Nanobody design against a Yersiniaceae carrier domain

The target was a carrier domain-containing protein from Yersiniaceae, possibly a single domain of a longer chain. Its binding site was a largely helical surface, with hydrophobic, aromatic and acidic side chains, bordered by the N-terminus and a loop.

Target sequence: MALLSLDALTEIIRHYFISSDKSLPEAFNVDTDLFSSGLLDSLNTVEFVIYLEETLNKEIHIGDFSISAIKNINSVYDSYILEQAEG

Starting nanobody (VHH) sequence: QVQLAETGGGLVQPGGARTLSCAASESIFIFSEMGWYRQAPGKPRELVAEINVMGITKYGDSLKGRFTISRDNAANTVNLQMNNLAPEDTALYYCNARELLPRGSRDYWGQGTQVTVSS

Predicted structure:
């Protein structure tokens, strides 16, 4: 039951984009839309999902539902970290 | 420059117990799967235990449930509790951090701490 905190998840995802040579938006936070901000697009979304799957040890089924679950850090947390801790 | 520091090695009687500890810098620890590996003379290095950022663990096949890995995120340490030690557990034990990256990973290794089980 060792849970990854929202703050830790935020730093992990920040590190991912910085390591991908992306510039973070000025107000990068848990509500930042990862697609409209330009951090994710149709070309790199699969790479991000694979990274999340490896990091969180979870299957993330690629599809419309999975896309909504990764729109921002809060959605990732609610979908894959908080749900796991409750279950 | 040392980024991982192992402690806790030494001489142990058969049947004994020992806890290894590894301190990591925060900038490595929070992005890494942490683990312990060991290498006996003349043998390949083998996985002992690993633990990911979610706390999910994996153990080497030969350990028969005698070892437990844990991570302390507040202290940036990973620990290996070893029980019922036997001469075949004699090895140099290495702390590993595998930093996950968008395209692959980066490994950091400690210098190792010797555990010797003698009759």
């Amino acid at each position: 039951m060792a849970l990854l905190s929202l703050d830790a998840l935020t730093e992990i995802i920040r590190h991912y984009f910085i390591s991908s040579d992306k510039s973070l938006p000025e107000a990068f936070n848990v509500d930042t839309d990862l697609f409209s901000s330009g951090l994710l697009d149709s070309l790199n979304t699969v790479e991000f999902v694979i990274y999340l799957e490896e990091t969180l040890n979870k299957e993330i089924h690629i599809g419309d539902f999975s896309i909504s679950a990764i729109k921002n850090i809060n959605s990732v947390y609610d979908s894959y970290i908080l749900e796991q801790a409750e279950g | 420059q040392v980024q991982l520091a192992e402690t806790g090695g030494g001489l142990v009687q058969p049947g004994g117990a020992r806890t290894l500890s590894c301190a990591a810098s925060e900038s490595i620890f929070i992005f890494s799967e942490m683990g312990w590996y060991r290498q006996a003379p003349g043998k390949p290095r083998e996985l002992v235990a690993e633990i990911n950022v979610m706390g999910i663990t994996k153990y080497g096949d030969s350990l028969k449930g005698r070892f437990t890995i844990s991570r302390d995120n507040a202290a940036n340490t990973v620990n290996l509790q070893m029980n019922n030690l036997a001469p075949e557990d004699t090895a140099l034990y290495y702390c590993n951090a595998r930093e996950l990256l968008p395209r692959g990973s980066r490994d950091y290794w400690g210098q190792g701490t010797q555990v010797t089980v003698s009759s």

Numbering runs sequentially along each chain and follows no antibody scheme. At the start, the nanobody's CDR1 lay against target Glu11, Ile12 and His15, CDR2 covered a hydrophobic patch around target Leu4, Leu56 and Ile81, and CDR3 reached across target His15, Tyr16, Glu47 and Thr55. Nothing was tested at the bench: all structures and binding effects came from a model. Every substitution was in the nanobody, and each variant was built from and compared with the best design so far, called the parent.

1. Leu100Phe changed a CDR3 residue that rested against target Glu54 and Thr55. The substitution was predicted to be tolerated, with no clear advantage, and the parent was kept. The phenylalanine retained those neighbors and also reached target Tyr51. There was evidently room for a ring, but the added aromatic contact did little in this setting.

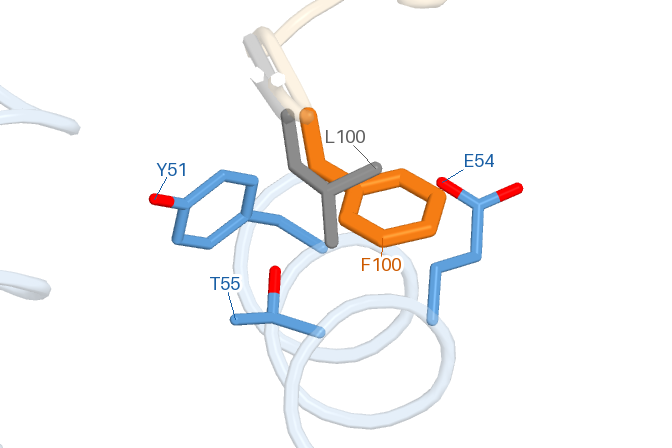
Leu100Phe beside target Tyr51, Glu54 and Thr55, with the old side chain in gray, the new one in orange and target residues in blue. These views use one predicted model apiece and draw its polar contacts as dashes; the text goes by what most predictions agree on, which may be fewer bonds.

2. Arg98Tyr and Pro102Ala were made together in CDR3. Arg98 had only grazed target Glu54, while Pro102 sat against target Tyr16, Ser19 and Ser20. The result was a large predicted loss, and neither was kept. The model could not place this variant reliably. Removing the proline may have loosened the loop, but the tyrosine could also have been responsible.

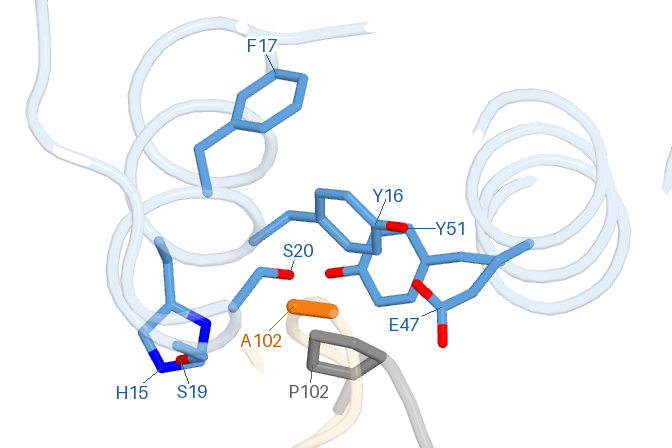
Pro102Ala, with the variant laid onto the parent's pose, near target Tyr16, Ser19, Ser20 and Glu47.

3. Pro102Gln altered only the proline that met target Tyr16, Ser19 and Ser20. Predicted affinity decreased sharply, and the proline stayed. No dependable binding arrangement emerged. Proline restricts the backbone and offers a compact nonpolar ring, and a flexible, polar glutamine probably supplied neither the loop shape nor the fit.

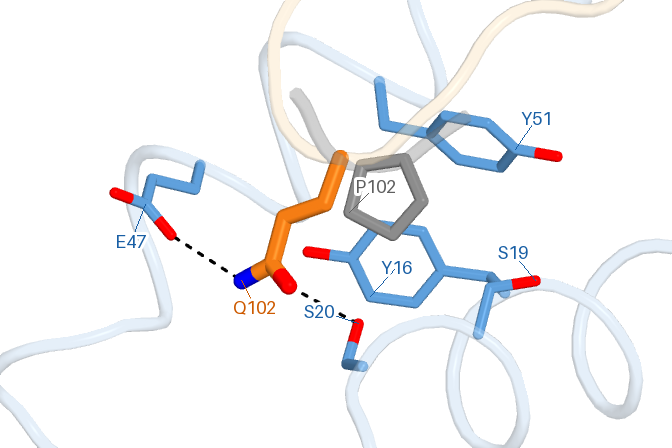
Pro102Gln among target Tyr16, Ser19, Ser20, Glu47 and Tyr51.

4. Gly55Leu in CDR2 was paired with Arg98Pro in CDR3. The old residues had made only glancing contact, with target Ala2 and Glu54 respectively. This variant came out far behind in the prediction and was dropped. Its position on the target was uncertain. Replacing a glycine and introducing a proline both limit the shapes a backbone can take, so either might have distorted a loop.

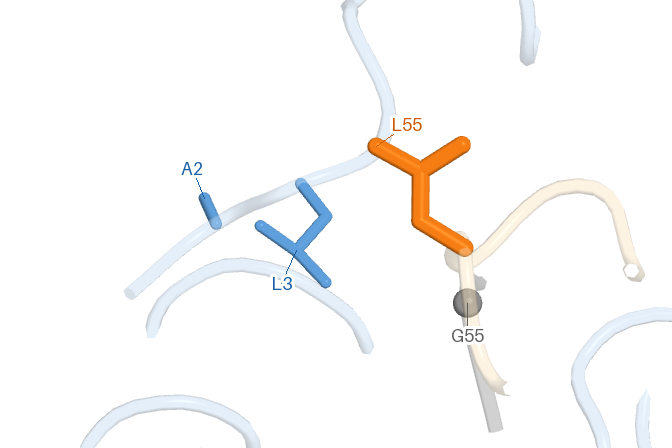
Gly55Leu next to target Ala2 and Leu3.

5. Leu101Met and Pro102Ala changed adjacent CDR3 residues. Leu101 had brushed target His15, Ser19 and Tyr51, and Pro102 had lain against target Tyr16, Ser19 and Ser20. The pair was predicted to be damaging, so the parent stood. Met101 remained as peripheral as the leucine. Ala102 still met target Tyr16 and Ser20 and made a backbone hydrogen bond to Ser19, but the salt bridge from nanobody Arg103 to target Glu47 disappeared. A shifted loop would fit the other proline replacements, although the methionine's share was unknown.

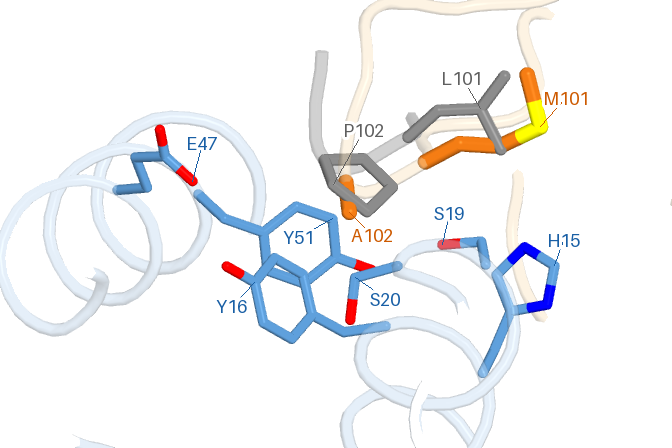
Leu101Met and Pro102Ala near target His15, Tyr16, Ser19, Ser20 and Tyr51.

6. Arg103Lys exchanged the CDR3 residue that formed the salt bridge with target Glu47. Predicted affinity was essentially unchanged, and the arginine was retained. The lysine kept the positive charge but hardly reached the glutamate. The bridge therefore seemed to contribute little, and its absence was unlikely to explain variant 5 by itself.

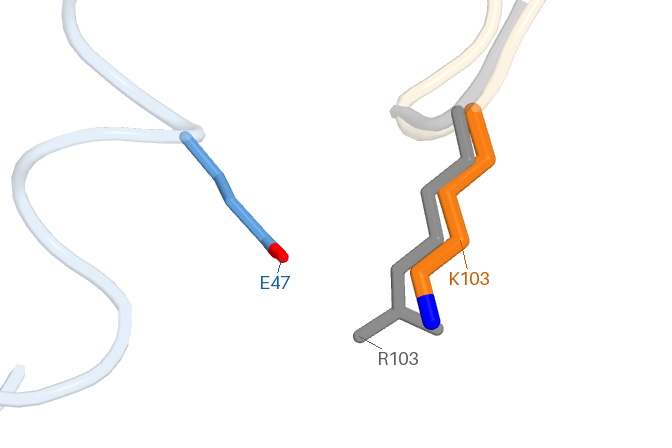
Arg103Lys opposite target Glu47.

7. Phe31Val shortened a CDR1 side chain that leaned on target Glu11, Ile12 and His15. It brought a predicted gain, and this variant became the parent. The valine kept target Ile12 and His15, while nanobody Ile30 now settled against target Ala8 and Glu11. In CDR3, the backbone of Leu100 gained a hydrogen bond to target His15. The bulky ring had probably held the nanobody away from this helix, and a smaller residue let other positions close in.

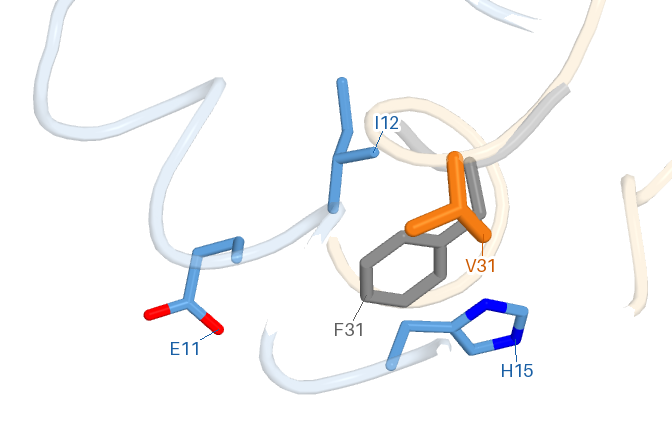
Phe31Val facing target Glu11, Ile12 and His15.

8. Val53Tyr placed an aromatic residue in CDR2, where the valine touched target Ile12 and Thr55. The variant fell behind the parent in the prediction and was set aside. The tyrosine met the same residues, but nanobody Ile30 lost target Ala8, nanobody Val31 lost target Ile12, and the backbone bond from Leu100 to target His15 was gone. Extra bulk here appeared to undo much of the closer fit reached in variant 7.

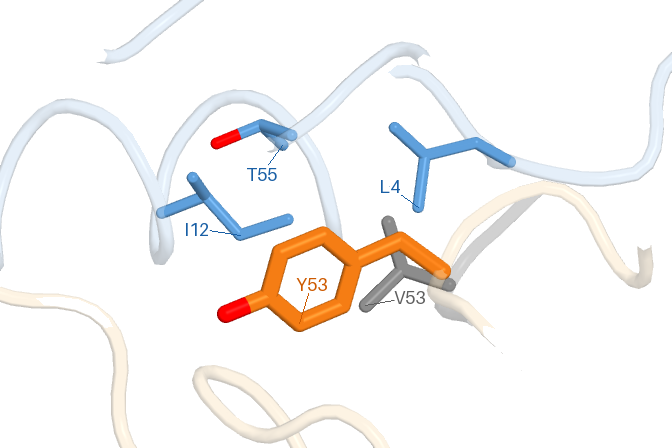
Val53Tyr near target Leu4, Ile12 and Thr55.

9. Val31Leu in CDR1 came with Asn52Ala in CDR2. The valine had contacted target Ile12 and His15, and the asparagine had skimmed target Thr55, Leu56 and Asn57. Predicted affinity dropped steeply, and both were discarded. The model found no convincing placement. Leucine may have crowded the helix, or alanine may have removed a polar group that supported CDR2; the two effects could not be separated.

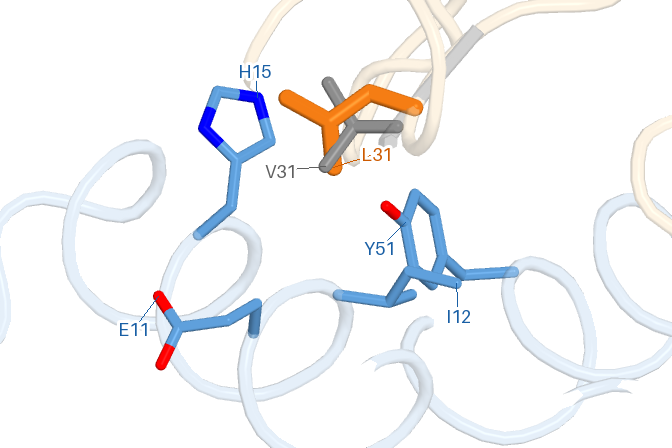
Val31Leu beside target Glu11, Ile12, His15 and Tyr51.

10. Gly55Asp and Ile56Tyr were combined in CDR2. The glycine had been in faint contact with target Met1, and the isoleucine had rested on target Asn57. The prediction put this variant about level with the parent, which was kept. Asp55 only grazed target Met1 and Ala2. Tyr56 held on to target Asn57 and reached target Gln84, hydrogen bonding to it, while nanobody Arg103 came to lie against target Glu47. This edge apparently had room for larger side chains, though the extra contacts gave no net benefit.

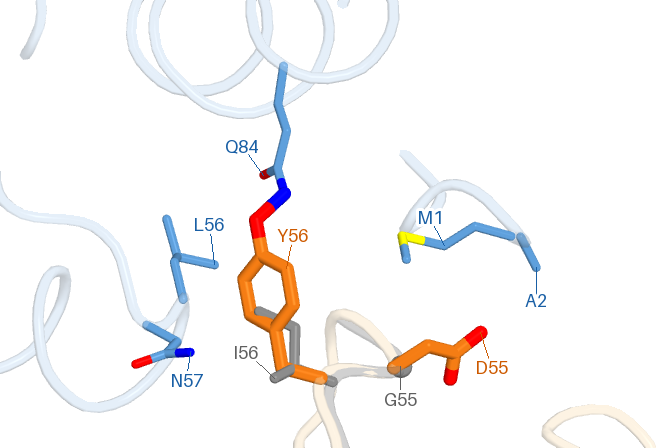
Gly55Asp and Ile56Tyr near target Met1, Ala2, Leu56, Asn57 and Gln84.

11. Ile56Tyr in CDR2 was joined by Leu100Phe in CDR3. Ile56 had touched target Asn57, while Leu100 had touched target Thr55 and bonded through its backbone to target His15. Predicted affinity increased, and both were carried into the new parent. Tyr56 lay against target Met1 and Asn57. Phe100 kept the backbone bond and covered target Tyr51, Glu54 and Thr55, and nanobody Asn52 gained a hydrogen bond to the backbone of target Leu56. The broader rings may have steadied separate parts of the interface. Each had appeared earlier without benefit, in a different sequence context, so neither could be credited alone.

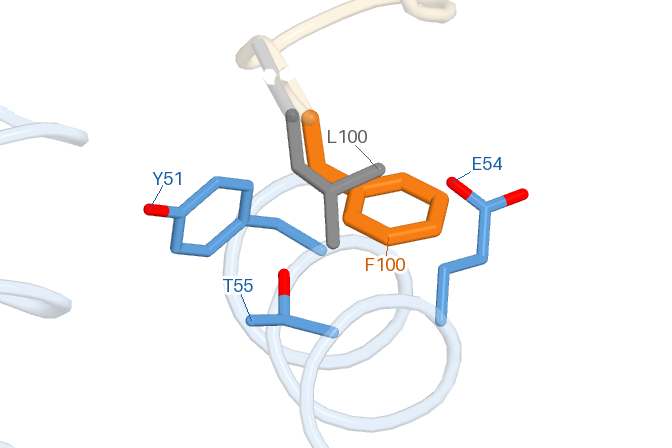
Leu100Phe in the Val31 background, against target Tyr51, Glu54 and Thr55.

12. Ile30Met replaced the CDR1 residue lying on target Ala8 and Glu11. The predicted effect was neutral, and the isoleucine stayed. Methionine kept target Glu11 but lost Ala8, which suggested that this rim position did not need an exact hydrophobic shape.

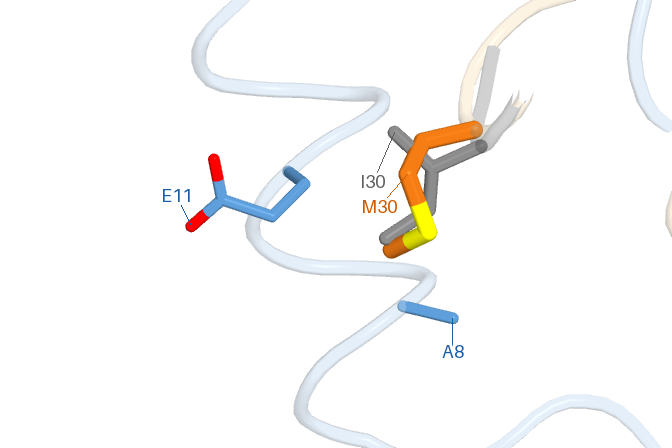
Ile30Met alongside target Ala8 and Glu11.

13. Met54Phe in CDR2 accompanied Phe100His in CDR3. The methionine had nestled among target Leu4, Leu56 and Ile81. The phenylalanine had covered target Tyr51, Glu54 and Thr55, with its backbone bonded to target His15. Together they were predicted to be severely damaging and were not adopted. No trustworthy pose was obtained. A rigid ring may not have fitted where flexible methionine did, although the more polar histidine could not be excluded as a cause.

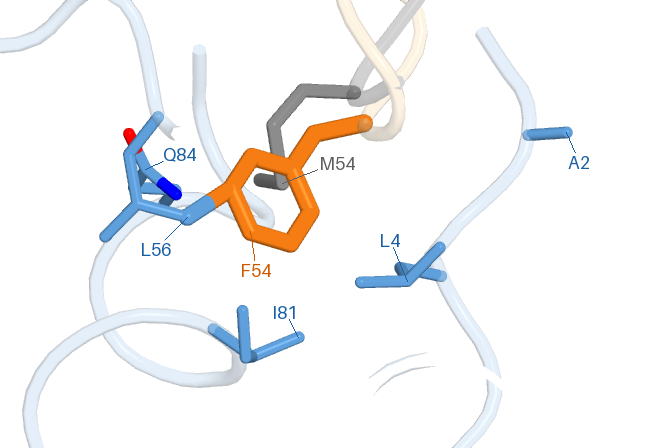
Met54Phe among target Ala2, Leu4, Leu56, Ile81 and Gln84.

14. Glu99Ile changed the CDR3 residue that both lay against target His15 and hydrogen bonded to it. A large predicted loss followed, and the glutamate was retained. Isoleucine still touched the histidine but had no polar side chain to bond with it, and nanobody Val31 lost its own contact with target His15. The histidine seemed to need a polar partner here, which may also have helped align CDR1.

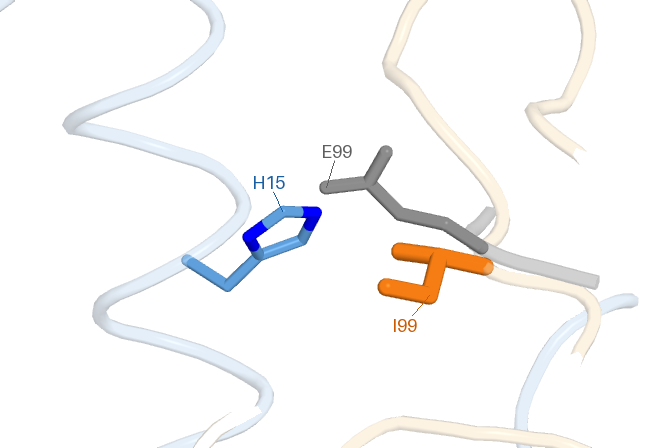
Glu99Ile facing target His15.

15. Val31Phe restored the starting residue in CDR1, where valine touched target Ile12 and His15. The variant came out far behind in the prediction, so valine remained. The ring met the same residues, but nanobody Ile30 lost target Ala8 and Glu11, and the backbone bond from Phe100 to target His15 broke. This mirrored variant 7 and strengthened the inference that bulk at position 31 pushed the nanobody off the helix.

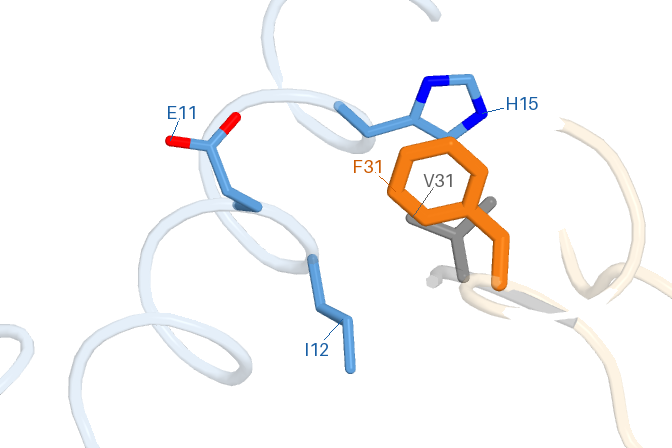
Val31Phe against target Glu11, Ile12 and His15.

16. Asn52Thr in CDR2 was combined with Phe100His in CDR3. The asparagine had bonded to the backbone of target Leu56, and the phenylalanine had covered target Tyr51, Glu54 and Thr55 while its backbone bonded to target His15. The pair was predicted to be tolerated without improving on the parent, which was kept. Thr52 touched and hydrogen bonded to target Asn57, and His100 preserved the phenylalanine's contacts. Nanobody Ile30 lost target Glu11, and nanobody Val53 lost target Leu4 and Ile12, perhaps offset by the new polar contact. Since histidine was acceptable here, Met54Phe became the likelier cause of the loss in variant 13.

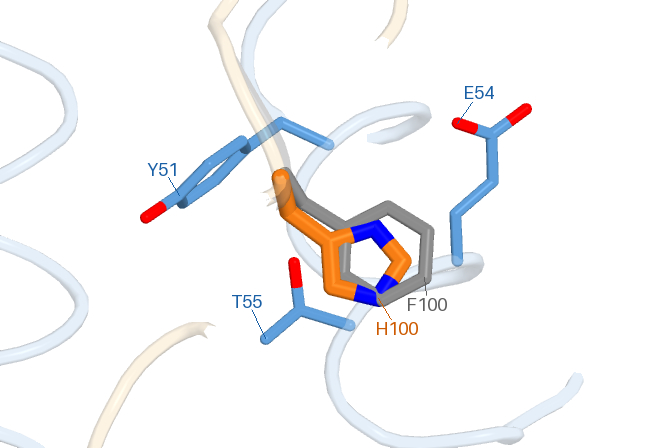
Phe100His beside target Tyr51, Glu54 and Thr55.

The best design overall was variant 11, carrying Phe31Val, Ile56Tyr and Leu100Phe. It came out far ahead of the starting nanobody in the prediction, with moderate confidence in the modelled interface.

Final nanobody sequence: QVQLAETGGGLVQPGGARTLSCAASESIFIVSEMGWYRQAPGKPRELVAEINVMGYTKYGDSLKGRFTISRDNAANTVNLQMNNLAPEDTALYYCNAREFLPRGSRDYWGQGTQVTVSS

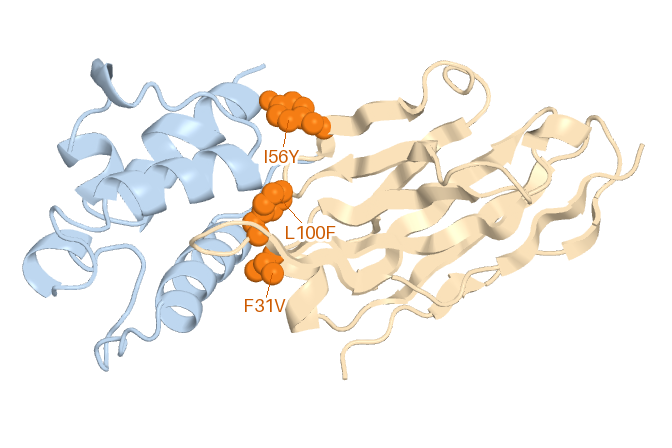
The whole final complex, with the target in pale blue, the nanobody in pale orange and the side chains that differ from the start as orange spheres.

The predictions favored a close approach to the helix bearing target Ile12 and His15. That called for compact hydrophobic residues at nanobody positions 31 and 53, where valine beat the aromatics tried. Target His15 was best served by a hydrogen-bonding side chain, Glu99, together with the backbone of residue 100. Pro102 suited the surface around target Tyr16, and flexible Met54 appeared to suit the patch of target Leu4, Leu56 and Ile81.

Rings were favored in combination at nanobody position 56, by target Met1 and Asn57, and position 100, over target Tyr51, Glu54 and Thr55. A small polar residue fitted position 52, while positions 30 and 103 accepted conservative changes. The predictions argued against bulk at 31 or 53, a nonpolar residue at 99 and replacement of Pro102. On weaker evidence from paired substitutions, they also discouraged a ring at 54 and changes to Arg98.